# A helical minibinder against an ABC transporter ATP-binding protein

Our target is the ATP-binding protein of an ABC transporter, the component that powers transport across a membrane. Its site is a surface of helices and loops, where aliphatic and aromatic side chains lie among charged ones.

Target sequence: MSREILKVENLSMRFGGLLAVNGVALTVKEKQVVALIGPNGAGKTTVFNCLTGFYKPSGGSILLDGQPIQGLAGHEIARKGVVRTFQNVRLFKDMTAVENLLIAQHRHLNTNFFAGLFKTPAFRKSEREAMEYAAYWLDKVNLTEFANRPAGTLAYGQQRRLEIARCMMTRPRILMLDEPAAGLNPKETEDLKALISVLREENNATVLLIEHDMKLVMSISDHIVVINQGTPLANGTPEQIRDNPEVIKAYLGEA

The 92-residue starting binder: NLVEEYLEKMASASYAHKMIYKILMVYSRFLVDGDQKSLEKIKKLLEKGDKDKALKIVKKVIEEGEGYYEEDKELVDEYIKLLKELAEELSK

Backbone model:
């Protein structure tokens, strides 16, 4: 039915004597929102770092569209469409909101003559298309009126939505969100939930996110994977996870 | 209209300003913070018409240019080549 975009099996990551991740598995299907959750120190960030090439896994497999990506350099994984907000943790604050989106559409300037480039019809068409796509994403995140504002002058929640829009400009195969609701107030969190829903339904986005907030995760996720102390604890629908006594117990220990 | 405003801005900008703008758009995600800030300063100086100070900074960035990783050498070579072209333009 749905294609498996990302399949992680028996993932392990060792740092000296510490086995920070052991036997973690997850699958993200096309147009699915999957959440990876767990108490602080459970290994969530280590998993994300393995998936994006920040860490070479000590063991296990990571398949993107059925092809192994474990151990590839981060830029190779990003080029294959695994795009993470963590890798774009800073907006260029003195550049405008729209400029920050245009950066995401970069290509090598594979030309030996830079001077004539700007006047060709092909270049003008390319620039129009890039700007139309950036304008589309500004509208999607309700930032069109701020397009020419330096990104650093935007409110915190606006900067978060702009970061997501920047990731989407690369047309990712899978969008990875690292605690996207962290630091947001309730209104901004509702706006974020609405945006994720729109990405899935209107833009066919495939999403893997990590979060601490069970309420947010329950409301937006199609499937939830829970890890604790680097190992799998549970997986299932939001309803199955909400009532799981072992999950509840793990979070109560966090207090 | 945001698209037409952008296209008009690009059409009216000086050639050197177009060059620095495009270098920023293409290479910003590969740059260390120091280089990024230097390119933004070059952009600001060219907006003010201060070609001499801009050229000085461009030459310094070229001199101090470093590969980030061996696997990024092609990108760094392209970046430095474009900066050298910008320096030539500013020397006119």
């Amino acid at each position: 039915m749905s294609r498996e975009i990302l399949k992680v099996e028996n993932l392990s990551m060792r740092f000296g004597g510490l086995l920070a991740v052991n036997g973690v598995a997850l699958t993200v299907k096309e147009k699915q929102v999957v959440a990876l959750i767990g108490p602080n120190g459970a290994g969530k960030t280590t998993v994300f770092n393995c998936l994006t090439g920040f860490y070479k896994p000590s063991g296990g497999s990571i398949l993107l569209d059925g092809q192994p990506i474990q151990g590839l350099a981060g830029h190779e994984i990003a080029r294959k469409g695994v795009v993470r907000t963590f890798q774009n943790v800073r907006l260029f604050k003195d550049m405008t909101a729209v400029e920050n989106l245009l950066i995401a559409q970069h290509r090598h300037l594979n030309t030996n003559f830079f001077a004539g480039l700007f006047k060709t019809p092909a270049f003008r068409k390319s620039e129009r298309e890039a700007m139309e796509y950036a304008a589309y994403w500004l509208d999607k995140v309700n930032l069109t009126e701020f397009a020419n504002r330096p990104a650093g002058t935007l409110a915190y929640g606006q900067q978060r939505r702009l970061e997501i829009a920047r990731c989407m400009m690369t047309r990712p195969r899978i969008l990875m969100l690292d605690e996207p609701a962290a630091g947001l107030n309730p209104k901004e969190t509702e706006d974020l939930k609405a945006l994720i829903s729109v990405l899935r339904e209107e833009n066919n986005a495939t999403v893997l996110l990590i979060e601490h907030d069970m309420k947010l995760v329950m409301s937006i996720s199609d499937h939830i994977v829970v890890i604790n102390q680097g190992t799998p604890l549970a997986n299932g629908t939001p309803e199955q996870i909400r009532d799981n006594p072992e999950v509840i117990k793990a979070y109560l220990g966090e207090a | 209209n945001l698209v037409e405003e952008y296209l008009e801005k690009m059409a009216s900008a000086s050639y050197a300003h177009k060059m620095i703008y495009k270098i920023l758009m293409v290479y910003s995600r590969f740059l260390v913070d120091g280089d990024q800030k230097s390119l933004e300063k070059i952009k600001k100086l060219l907006e003010k018409g201060d070609k001499d100070k801009a050229l000085k900074i461009v030459k310094k960035v070229i001199e101090e240019g470093e590969g980030y990783y061996e696997e990024d050498k092609e990108l760094v070579d392209e970046y430095i080549k474009l900066l050298k072209e910008l320096a030539e333009e500013l020397s006119k």

The structures and effects described here all come from models, and none has been checked by experiment. Each round is compared with the reference, the best design up to that point.

## Helix 2, helix 1 and a binder loop

Round 1 tries M25V, which is predicted to be strongly deleterious. In the starting design, M25 on binder helix 2 rests against the target's E99, L102 and I103. With valine, no reliable binding pose emerges. A short, branched side chain probably cannot span the patch that methionine covers.

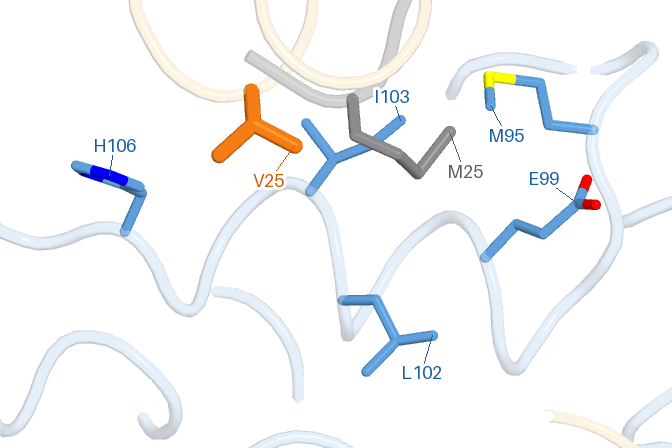
M25V near target E99, L102 and I103, with the old side chain gray, the new one orange and target residues blue. Dashes in these pictures mark polar contacts in a single prediction; the text follows the consensus of the predictions, so the two can differ.

In round 2, D72L comes out far behind in the prediction. This binder loop aspartate only grazes the target's H75, yet the leucine variant cannot be placed with confidence. So slight a contact does not explain the result.

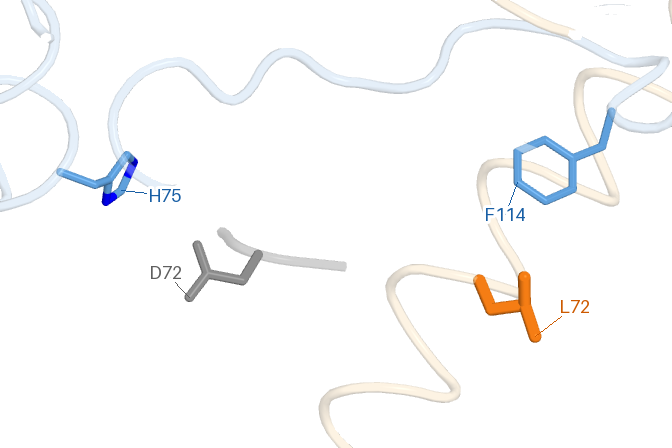
D72L, laid onto the earlier pose, with target H75 and F114.

Round 3 brings E4R, and the calculation heavily disfavors it. E4 on binder helix 1 forms a salt bridge with the target's R128. Arginine would turn that attraction into repulsion, a plausible reason why the model finds no dependable pose.

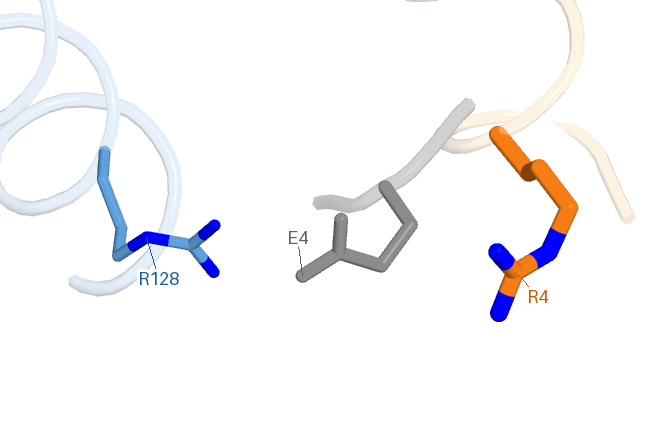
E4R, laid onto the earlier pose, with target R128.

E71I, in round 4, is predicted to be highly deleterious. The binder's loop glutamate has no lasting contact with the target, so the contacts cannot tell us why isoleucine leaves the pose uncertain.

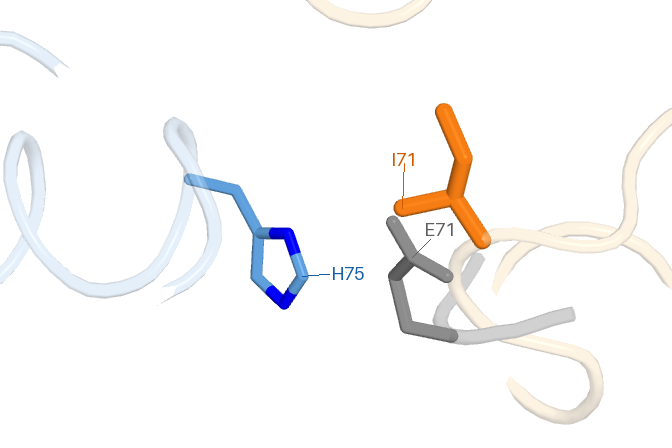
E71I with target H75.

Round 5 tests M25F, which falls far behind in the prediction. Methionine's fit against target E99, L102 and I103 again gives way to an unresolved pose. Valine and phenylalanine are both hydrophobic, so this position seems to need methionine's slender, flexible shape as well.

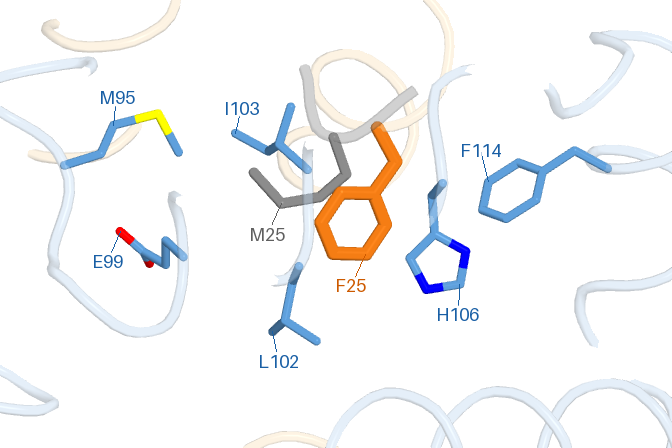
M25F among target M95, E99, L102 and I103.

The replacement in round 6, L7K, is sharply disfavored by the calculation. L7 on binder helix 1 lies against the target's E127 and R128, and the lysine variant has no convincing pose. Charged residues have nonpolar stems, which leucine likely covers better than lysine does.

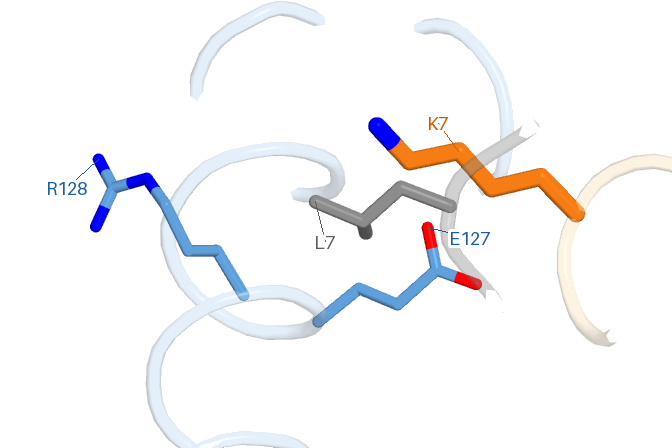
L7K with target E127 and R128.

## Around binder residues 21 to 36

Round 7 introduces L31D, which is predicted to be beneficial. The binder's loop leucine makes no persistent target contact, and aspartate only brushes target G74, H75, Q87 and N88. The whole pose shifts, however. Binder K9 gains a salt bridge to target E99, and binder L24 settles against target F92 and I103. Meanwhile, binder L2 leaves target A135, Y15 loses its hydrogen bond to the target's F114 backbone, and M19 loses its packing on that residue. The benefit may lie in this repositioning more than in the aspartate's own contacts. This design becomes the reference.

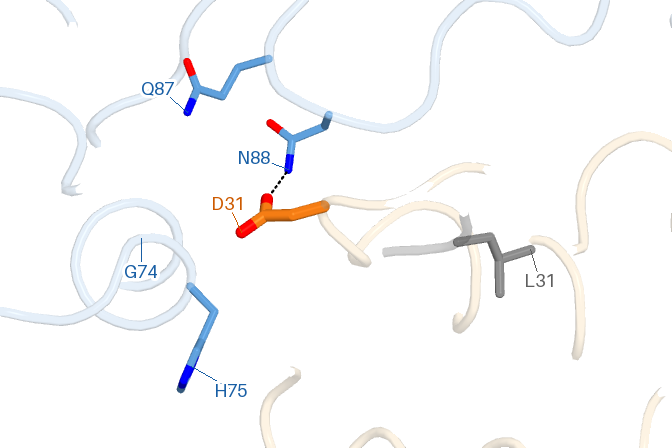
L31D with target G74, H75, Q87 and N88, the old binder laid onto the new pose.

Round 8 combines Y21L/S28N/L82A and comes out far behind in the prediction. On binder helix 2, Y21 hydrogen-bonds to target E99, whereas leucine lacks the hydroxyl and makes no stable contact. Residue 28 trades a hydrogen bond to the target's I103 backbone for one to R166, while still touching I103. On helix 5, A82 meets target F113 as leucine did. Elsewhere, binder E85 reaches target F114, and binder D72 loses the salt bridge it has with target R79 in the reference. This round alone cannot apportion the blame.

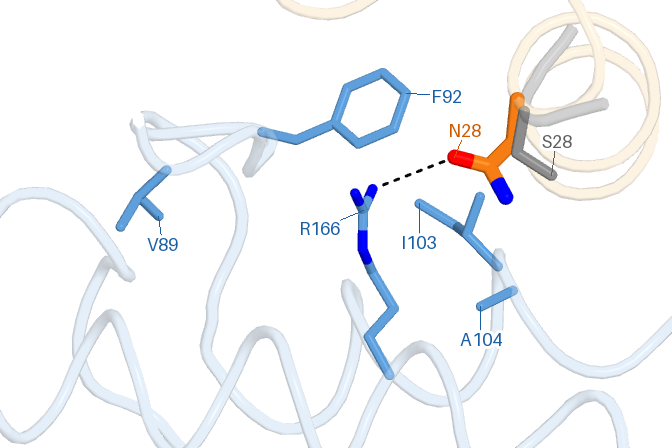
S28N with target F92, I103 and R166.

In round 9, the calculation strongly disfavors K22F/R29Y/Q36N. In the reference, binder K22 touches target F113, and R29 lies on target H106 and L109, near the like-charged R79. Q36 on helix 3 rests on target F92 and hydrogen-bonds to the L91 backbone. The variant yields no trustworthy pose. The shorter asparagine might miss that backbone, but any of the replacements could be responsible.

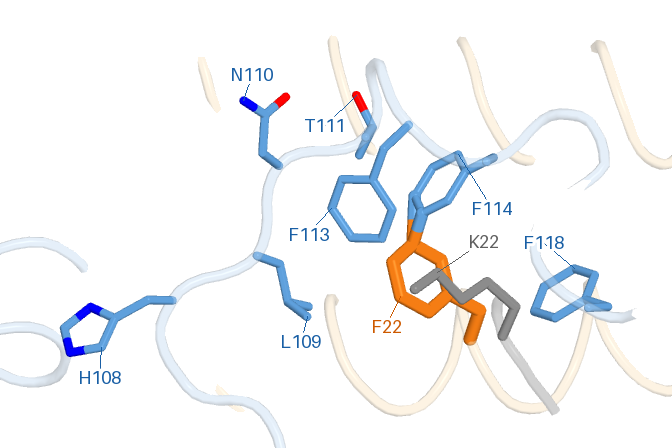
K22F with target L109, F113, F114 and F118.

## Binder residues 72, 28 and 7

D72V, in round 10, is predicted to be severely deleterious. Binder D72 now sits against target H75 and pairs with R79; with valine, the pose is undetermined. Losing the charge may matter, but leucine also fares badly in round 2, where there is no salt bridge to lose. Perhaps the loop itself prefers a polar residue.

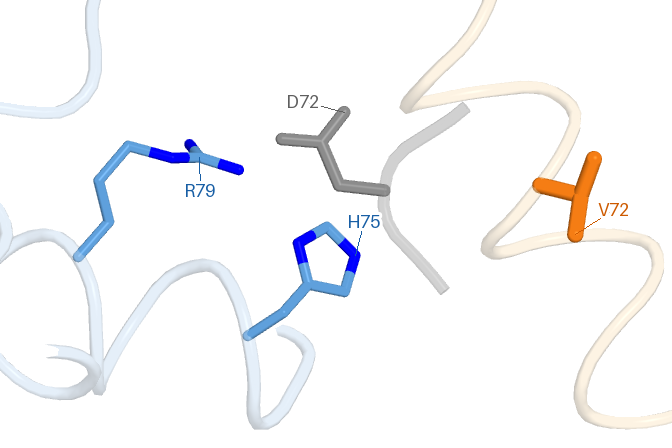
D72V, laid onto the earlier pose, with target H75 and R79.

Round 11 takes S28N alone, and it is predicted to be neutral. The binder's hydrogen bond moves from the target's I103 backbone to R166, apparently an even trade, and the reference keeps serine. This suggests that the loss in round 8 involves Y21L, L82A or their combined effect.

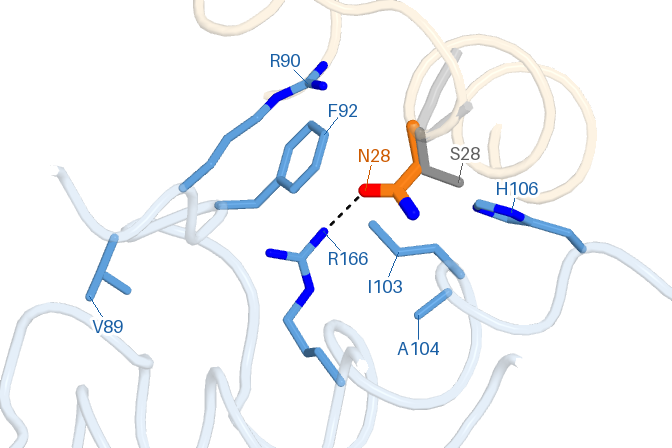
S28N with target I103 and R166.

With L7E, round 12 comes out behind in the prediction. Binder leucine covers target E127 and R128, while glutamate keeps only R128 and forms a salt bridge with it. Binder E4 loses its own bridge to that arginine, and Y15 leaves target F118, although M25 gains target H106. The new bridge seems merely to displace the old one. With either charge disfavored at position 7, nonpolar packing looks the better fit.

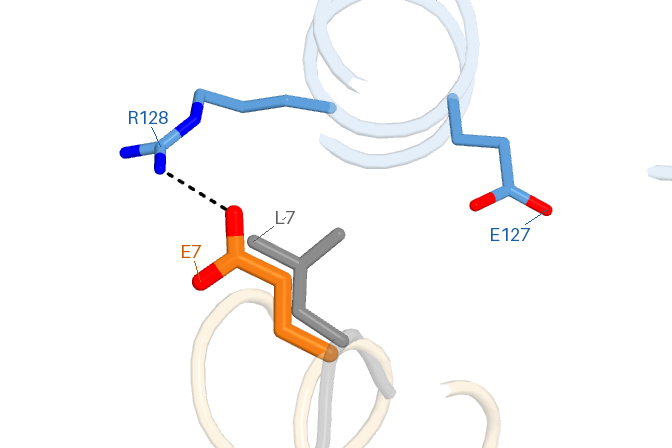
L7E with target E127 and R128.

## The target's aromatic patch and the loop around D94

Round 13 tries K22Y/S28N/E85M, and the calculation favors it. Where binder K22 touches target F113, tyrosine nestles among L109, F114, F118 and F123 and hydrogen-bonds to E127. Its ring suits this hydrophobic patch, and its hydroxyl suits the acidic neighbor. N28 again exchanges the target's I103 backbone for R166. On helix 5, methionine packs against target F114, where E85 has no regular contact, and binder K81 gains a hydrogen bond to target T111. Since S28N alone is neutral, the gain probably involves K22Y, E85M or both, though neither is isolated. All three pass into the new reference.

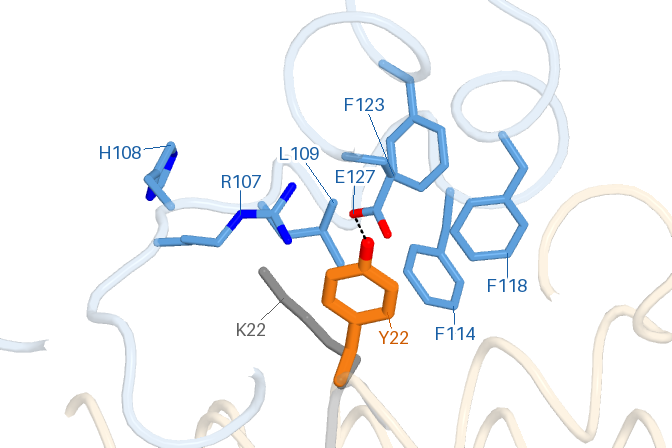
K22Y with target L109, F114, F118, F123 and E127.

In round 14, E4Y/E40K/K44H is predicted to be strongly deleterious. Binder E4 pairs with target R128, and K44 on helix 3 pairs with target D94. Binder E40 lies on target F92 and M95 and hydrogen-bonds to the backbone of K93 and D94, despite D94's nearby negative charge. The variant has no credible pose. Lysine could relieve that repulsion but cannot accept hydrogen bonds as glutamate does, while tyrosine and a mostly uncharged histidine would forfeit the salt bridges. Their separate effects remain unknown.

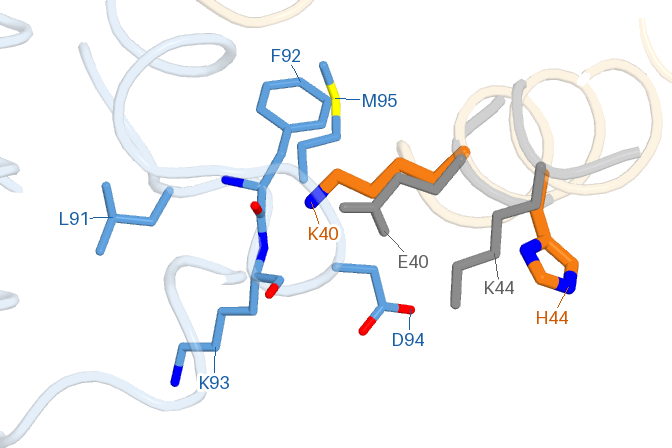
E40K and K44H, laid onto the earlier pose, with target F92, K93, D94 and M95.

## The whole interface

The best design comes from round 13 and carries K22Y/S28N/L31D/E85M. It finishes far ahead of the start in the prediction, with a confidently modelled interface.

Final sequence: NLVEEYLEKMASASYAHKMIYYILMVYNRFDVDGDQKSLEKIKKLLEKGDKDKALKIVKKVIEEGEGYYEEDKELVDEYIKLLKMLAEELSK

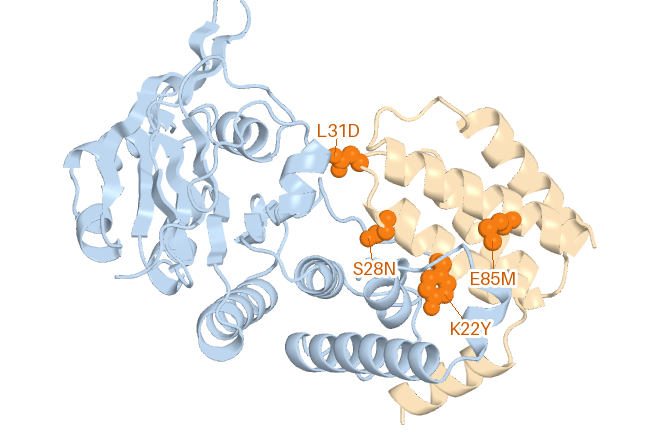
The final complex, with the target pale blue, the binder pale orange and side chains that differ from the start as orange spheres.

What does this target want? The predictions favor hydrophobic coverage with well-placed polar partners. On binder helix 1, that means leucine at 7 and glutamate at 4, facing target R128. On helix 2, they favor flexible methionine at 25 against target I103, while 28 accepts serine or asparagine. Tyrosine at 22 and methionine at 85, favored as part of a combination, cover the patch around target F114. In the loops, the calculations prefer aspartate at 31 and 72.

The best model also retains binder Y21 against target E99, and Q36, E40 and K44 along the target's L91 to M95 loop, though these are only tested in groups. The predictions advise against a positive charge at 4, either charge at 7, branched or aromatic residues at 25, and hydrophobic replacements at 71 and 72.